# Side-chain changes in a minibinder against an Xre/MbcA/ParS-like antitoxin domain

Target, an antitoxin Xre/MbcA/ParS-like toxin-binding domain-containing protein from Gammaproteobacteria: MATLKIGSPPAHGYELPSSWAEAFCTTVDHIARFVDLPSQSLKRKDRIMNVKVQTRLIEVHALLRRVRPWFNSDQAAWAWYIGEPLVAFGRLTPAEIIKIHHEKGIEALNDWITERELGGFQ

Starting minibinder, 70 residues: SSAADELMARLMRGNAEPLARAVARGETADEFFRRKFGPYVDEDDPDEENRAFFRRFRENLREREREIRA

Modelled complex:
Amino acid sequence: MATLKIGSPPAHGYELPSSWAEAFCTTVDHIARFVDLPSQSLKRKDRIMNVKVQTRLIEVHALLRRVRPWFNSDQAAWAWYIGEPLVAFGRLTPAEIIKIHHEKGIEALNDWITERELGGFQ
Amino acid sequence: SSAADELMARLMRGNAEPLARAVARGETADEFFRRKFGPYVDEDDPDEENRAFFRRFRENLREREREIRA
């Protein structure tokens, strides 16, 4: 079983929840919680390929890929995603922003990352 | 949605070579889909968007098969 590496495309073009759980030393239930999906969506074999499941995982993976260079490890990027309160967002974590604002949250986080990348020249 | 478009692109890229090998062995696109994705796709999913996505994916595989055989 291939372990997730942030920034590497999955071998067969889809995200695998067990690979995420292994990479971040956690459970599939924990992954589901922080990507805002029902746990059964990630645990049932015949639900893993559900389009909504895959698109949410792809969206979160893309965010992690963008911030990955800020950290020394994949695990540190995940810890930021689940636990870092962002002042610009009223101290919500990235996971909470997505849970509350869905696509708009993803857009806002991407814009915020862009601003930080540009400011990194200073 | 652009996320669903990205998933389709990823699936088509990730399965291009496996499909070509399967077709070379005499497998149809439908047989390839059933073998590789059948255990993981609920064809009776009540969500029409999900069913429509996988109908489109199967059609894209058939089109690729036709291109391989041409």

The site comprised two target loops, around His12–Glu15 and Lys45–Asn50, and a helical stretch from Val51 to Ile58. The binder's first helix lay across the target's helix and earlier loop, its second met Tyr14, Lys45 and Met49, and its third met Met49 through Val51.

All structures and effects on binding were computational predictions, not measurements. Each candidate was made from, and compared with, the best design so far, called the parent sequence. Changes always refer to binder residues.

## 1. Arg10Ile

Arg10, in the first helix, packed against target Gly13 and Ile58 and formed a salt bridge with target Glu15. The candidate ranked far lower than the parent sequence, with no reliable binding pose. Short, branched isoleucine probably lacked both the reach and the charge for this spot.

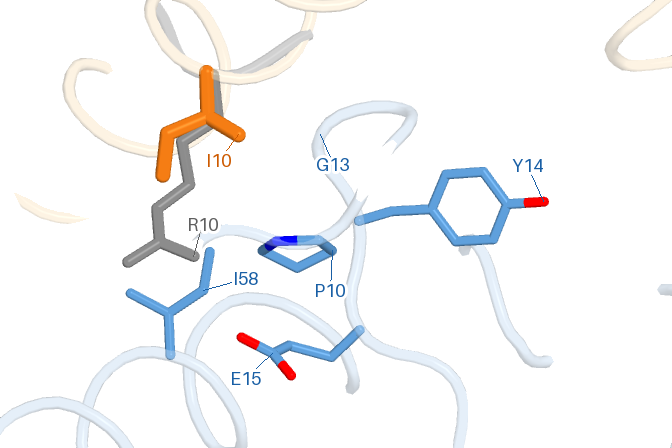
Arg10Ile, overlaid on the earlier pose near target Gly13, Glu15 and Ile58, with the old side chain gray, the new one orange and target residues blue. Each close-up shows one of several predicted models, with close polar atoms joined by dashes; the text counts only contacts that most of the models share.

## 2. Ala4Leu and Leu11Thr

In the first helix, Ala4 grazed target Val51 and Thr55, while Leu11 rested on target Gly13, Tyr14 and Met49. The pair underperformed badly in silico and could not be placed with confidence. Threonine may have removed hydrophobic packing, or leucine crowded the target helix; the effects were not separated.

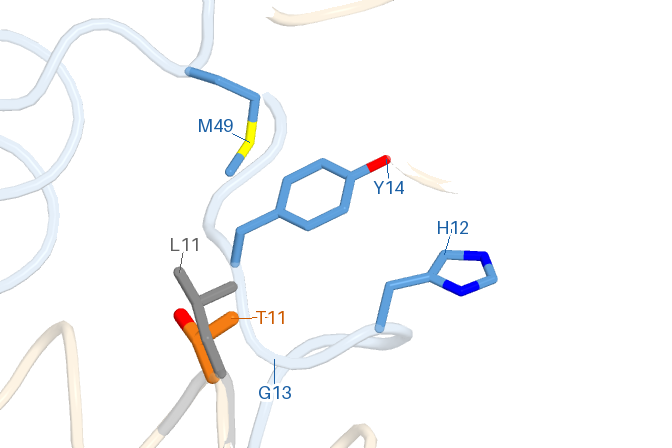
Leu11Thr beside target Gly13, Tyr14 and Met49.

## 3. Pro39Glu and Asp42Ser

Pro39, in the second helix, lightly touched target Lys45 and Asp46. Asp42, in the following loop, paired with target Arg47 but sat near the like-charged target Asp46. This candidate scored above the parent sequence and replaced it.

Glu39 formed a salt bridge with target Lys45, while Ser42 made no lasting contact. Binder Val41, Asp45 and Asp47 lost their contacts. The new charge pair, relief of repulsion, or both could explain the improvement.

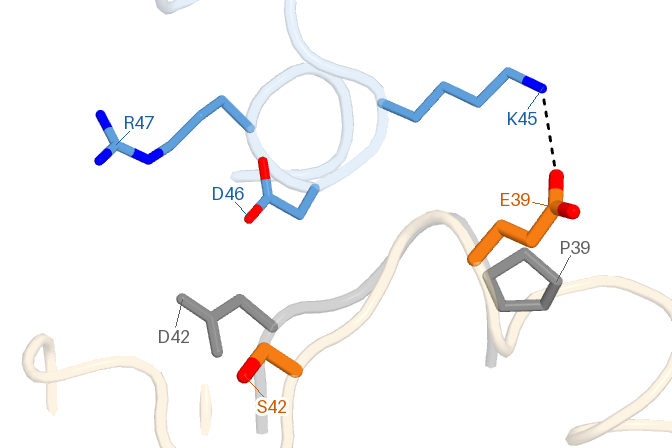
Pro39Glu and Asp42Ser near target Lys45, Asp46 and Arg47.

## 4. Pro18Gln

Pro18, in the first helix, lay against target His12. The candidate ranked about level with the parent sequence and was not kept. Glutamine hydrogen-bonded to the histidine, apparently an even trade for the packing.

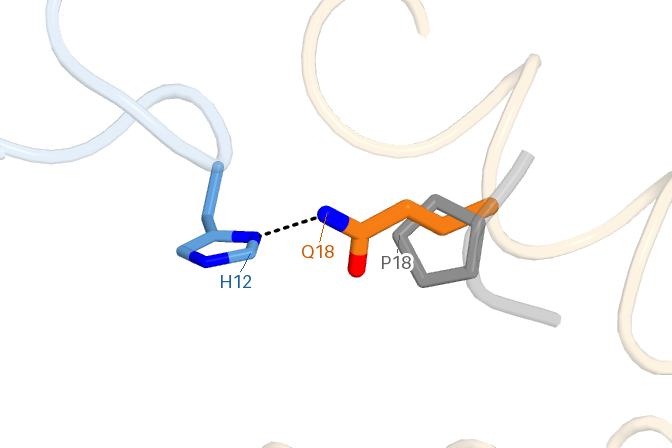
Pro18Gln next to target His12.

## 5. Arg10His

In the current parent sequence, Arg10 packed on target Gly13 and Ile58. Histidine brought a large predicted loss. It retained Ile58 but not Gly13, although binder Val41 regained target Met49. A short, mostly neutral ring seemed a poor substitute for a long, charged chain.

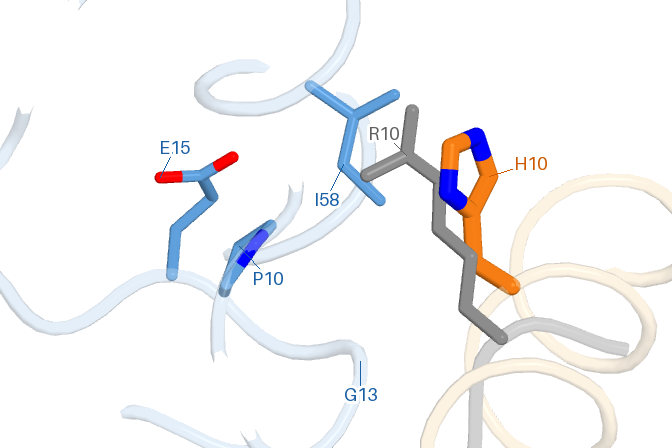
Arg10His among target Gly13, Glu15 and Ile58.

## 6. Arg10Thr

Threonine replaced the same arginine between target Gly13 and Ile58. The design scored far below the parent sequence and had no trustworthy pose. As with isoleucine, a short, branched side chain probably could not span the gap.

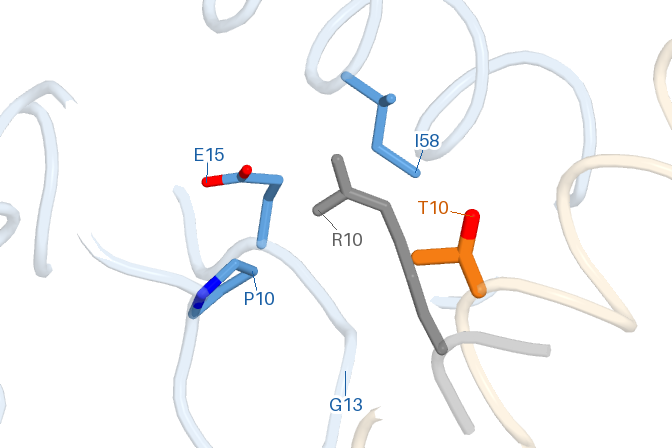
Arg10Thr with target Gly13, Glu15 and Ile58.

## 7. Gly14Ile

Gly14, in the first helix, only brushed target His12 and Gly13. The variant was predicted to bind more weakly. Isoleucine packed on both residues, and binder Lys36 gained contacts with that loop. However, binder Arg10 traded its packing on target Gly13 for a backbone hydrogen bond, and binder Leu11 left target Tyr14. The added bulk may have shifted the fit.

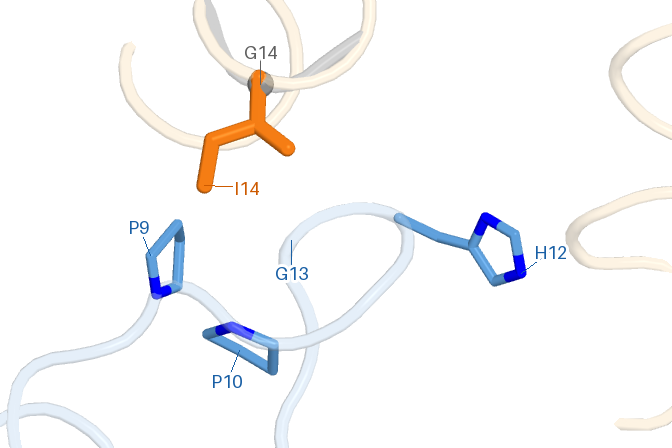
Gly14Ile near target His12 and Gly13, with the old binder overlaid on the new pose.

## 8. Arg10Lys

Lysine preserved the positive charge of Arg10, which lay against target Gly13 and Ile58. The candidate ranked lower, though by less than the earlier replacements here. Lys10 kept only Ile58, and binder Val41 again reached target Met49. Length and charge seemingly helped without fully replacing arginine's broad guanidinium group.

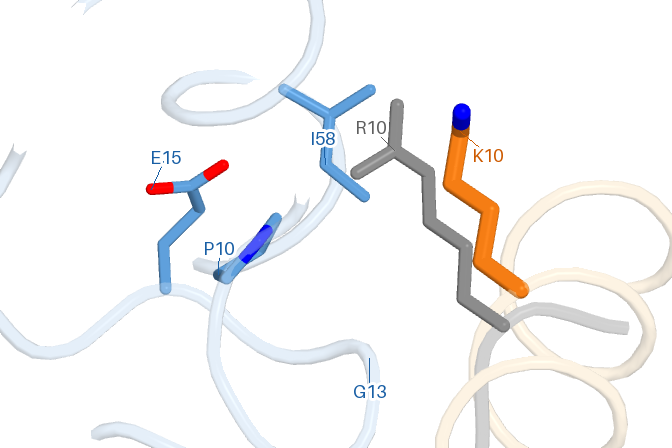
Arg10Lys beside target Gly13, Glu15 and Ile58.

## 9. Glu39Asp and Asn50Ile

Glu39 paired with target Lys45. Binder Asn50, in the third helix, packed on the target's own Asn50 and hydrogen-bonded to the backbone of target Val51. The predicted loss was large, and no dependable pose emerged. Isoleucine's side chain could not supply that hydrogen bond, and aspartate may have fallen short of the lysine.

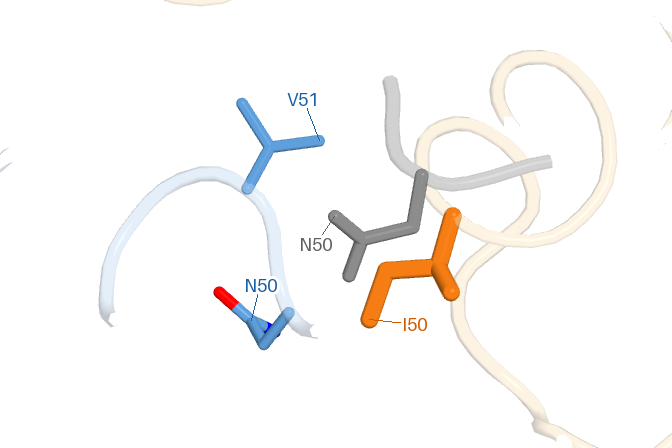
Asn50Ile facing target Asn50 and Val51.

## 10. Glu39Gln and Asn50Trp

These changes altered the same partners of target Lys45, Asn50 and Val51. Again the candidate ranked far lower, with its placement uncertain. Glutamine removed a charge, and tryptophan put a bulky ring at a small polar contact. Either could have been responsible.

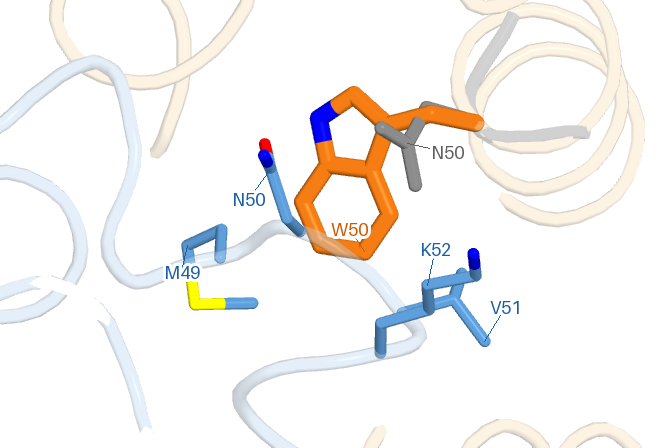
Asn50Trp, overlaid on the earlier pose near target Met49, Asn50 and Val51.

## 11. Phe54Tyr

Phe54, in the third helix, packed on target Met49. The candidate strongly outperformed the parent sequence in silico and took its place.

Tyrosine kept the packing and added a hydrogen bond to the backbone of target Met49. Binder Ala3 also reached target Glu59, and binder Asp47 engaged target Asn50 and Lys52. The hydroxyl probably anchored the loop by satisfying a backbone polar group without sacrificing the ring's contact.

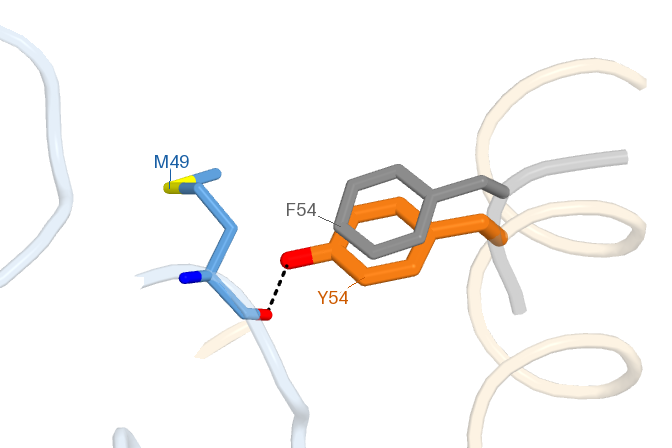
Phe54Tyr against target Met49.

## 12. Asp45Thr

Asp45, in the loop before the third helix, made only marginal contact with target Asn50. Threonine scored below the parent sequence. It had no steady partner, binder Asp47 lost target Lys52, and binder Glu49 lost target Val51. The aspartate may have helped position these neighbours.

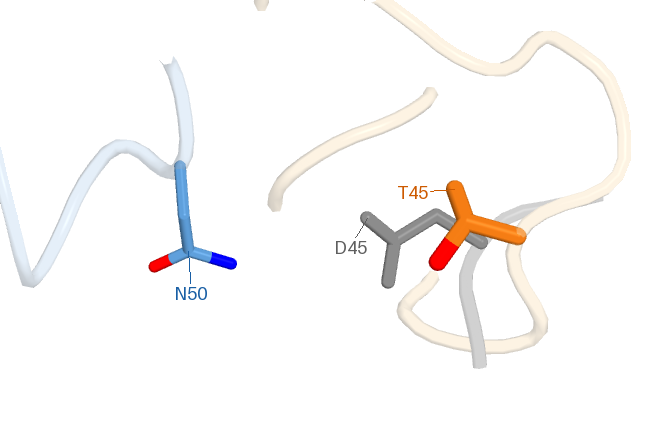
Asp45Thr near target Asn50.

## 13. Arg10Leu and Glu49Phe

Arg10 now bridged to target Glu15 besides packing on target Gly13 and Ile58; Glu49, in the third helix, touched target Val51. The variant was predicted to bind much more weakly. Both replacements kept the packing, but the Glu15 salt bridge vanished, as did binder Asp47's polar contacts. New contacts with target His12 did not compensate. This fitted a preference for arginine, although Phe49 may have contributed.

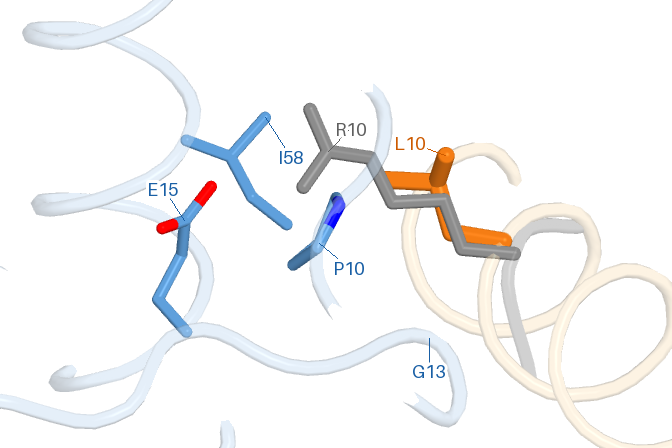
Arg10Leu with target Gly13, Glu15 and Ile58.

## 14. Tyr40Trp and Tyr54Val

Tyr40, in the second helix, packed on target Lys45 and Met49, while Tyr54 held target Met49 by side chain and backbone. The pair scored far below the parent sequence and yielded no credible pose. Valine lacked the ring and hydroxyl, and tryptophan may have been too large; neither was tested alone.

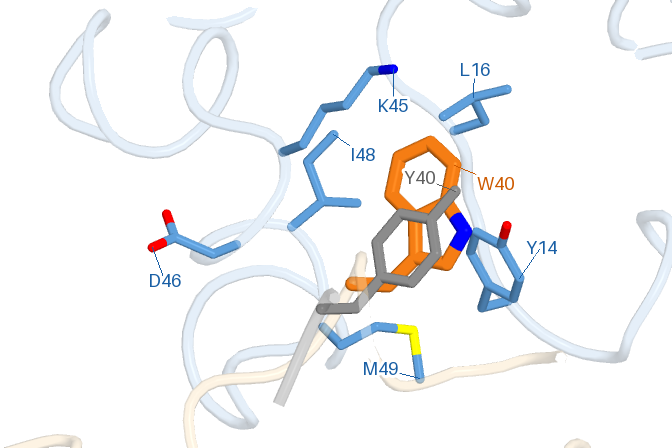
Tyr40Trp near target Lys45, Ile48 and Met49.

## 15. Asn15Ser and Arg64Leu

Asn15, in the first helix, skimmed target His12; Arg64, in the third, had no steady partner. The ranking was essentially unchanged, and the parent sequence stayed. Neither new residue engaged the target, so little seemed to have been given up.

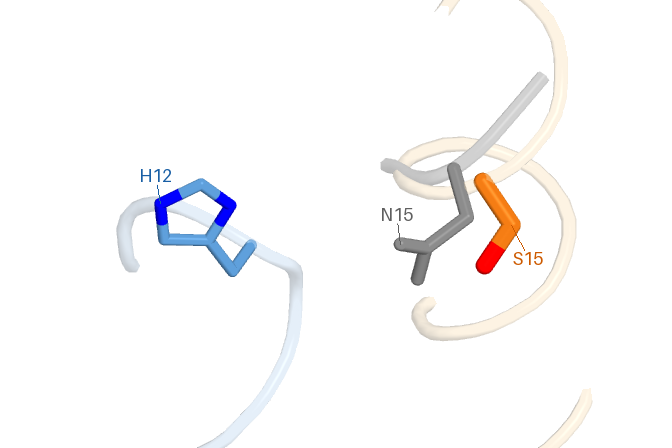
Asn15Ser beside target His12.

## 16. Tyr54Gly

Glycine removed the side chain that packed on and hydrogen-bonded to target Met49. The candidate underperformed in silico. Gly54 made no stable contact, binder Tyr40 also left Met49, and binder Ala3 and Leu7 lost contacts with the target helix. Binder Leu11 reached Met49 and binder Asn15 engaged target His12, perhaps cushioning the loss of the anchor.

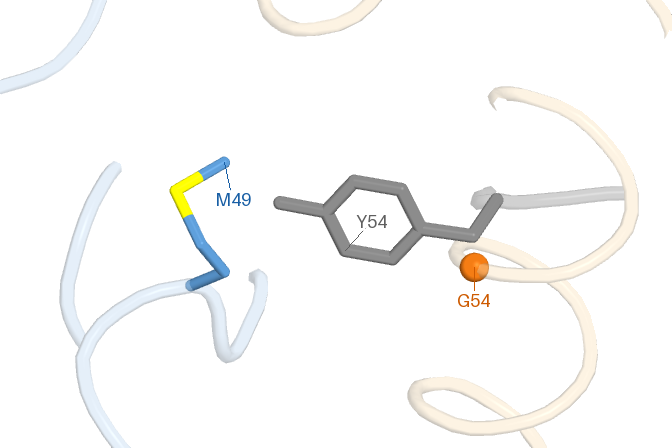
Tyr54Gly near target Met49.

## 17. Lys36Val

Lys36, in the second helix, scarcely reached target His12. Valine gave a predicted gain, and the candidate became the parent sequence.

Val36 packed on the histidine, binder Asn15 packed on and hydrogen-bonded to it, and binder Tyr40 gained target Ile48. Binder Ala3, Arg10 and Leu11 lost target Glu59, Gly13 and Tyr14, respectively. A compact hydrophobic group probably seated the histidine ring better than a flexible, charged chain.

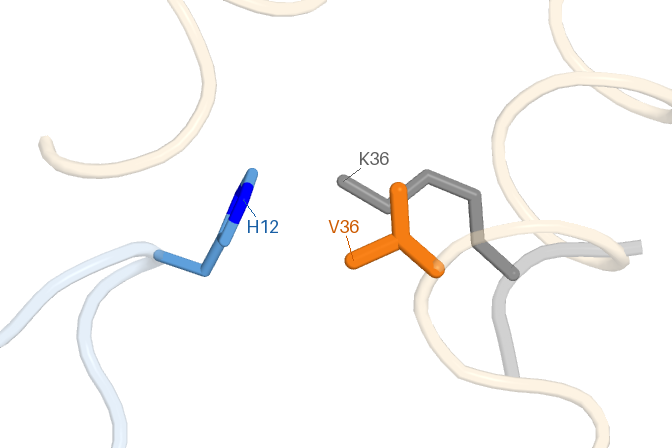
Lys36Val against target His12.

## 18. Asn15Ser and Glu63Arg

Asn15 now packed on target His12 and hydrogen-bonded to its side chain and backbone. Glu63, in the third helix, had no steady partner. This candidate ranked far lower.

Ser15 hardly reached the histidine, and Arg63 found no partner. Binder Leu7 lost target Ile58, while binder Leu11 and Tyr40 gained target Tyr14. Unlike in candidate 15, serine displaced a well-engaged asparagine, which could explain the difference, although the charge reversal at 63 could not be excluded.

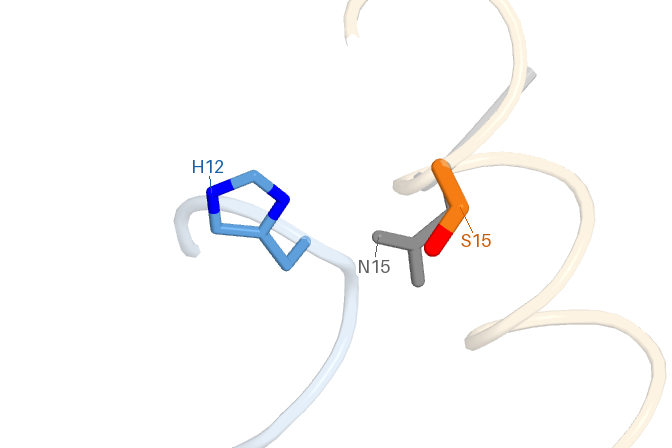
Asn15Ser next to target His12.

## The final design

The best design overall was candidate 17: SSAADELMARLMRGNAEPLARAVARGETADEFFRRVFGEYVSEDDPDEENRAFYRRFRENLREREREIRA

It carried Lys36Val, Pro39Glu, Asp42Ser and Phe54Tyr, ranked far higher than the start, and had a confidently predicted interface.

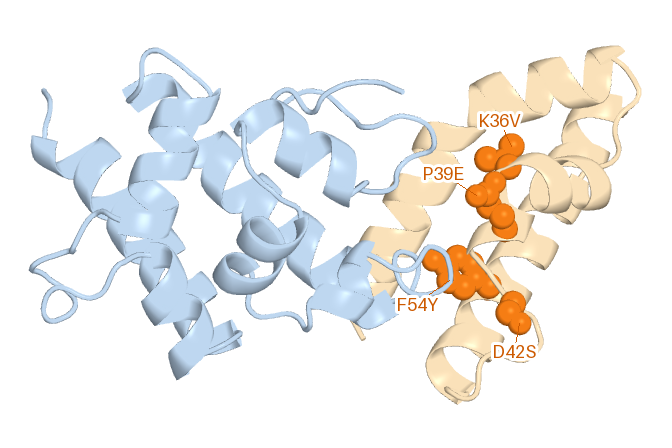
The final complex, with the target pale blue, the binder pale orange and the changed side chains as orange spheres.

## What the predictions favored

Around target Met49, the models favored a cluster of binder Phe37, Tyr40, Val41 and Tyr54, with the last also hydrogen-bonding to the backbone. At binder position 10 they preferred arginine, which could pack on target Ile58 and reach Glu15. Target His12 was best accommodated by compact, hydrophobic Val36 alongside polar Asn15.

Binder Leu7 and Phe53 covered the target helix but were never varied. Leucine at binder position 11 and asparagine at 50 appeared worth keeping, though only paired changes tested them. Glu39 with Ser42 suited the target's charged loop, even though Glu39 finally packed on Lys45 without a salt bridge.

The predictions argued against replacing binder Arg10, stripping the ring from position 54, adding isoleucine's bulk at Gly14 or exchanging Asp45 for threonine. They favored changes that added a contact while preserving the main anchors, and a residue's importance appeared to depend on how its neighbours had settled against the target.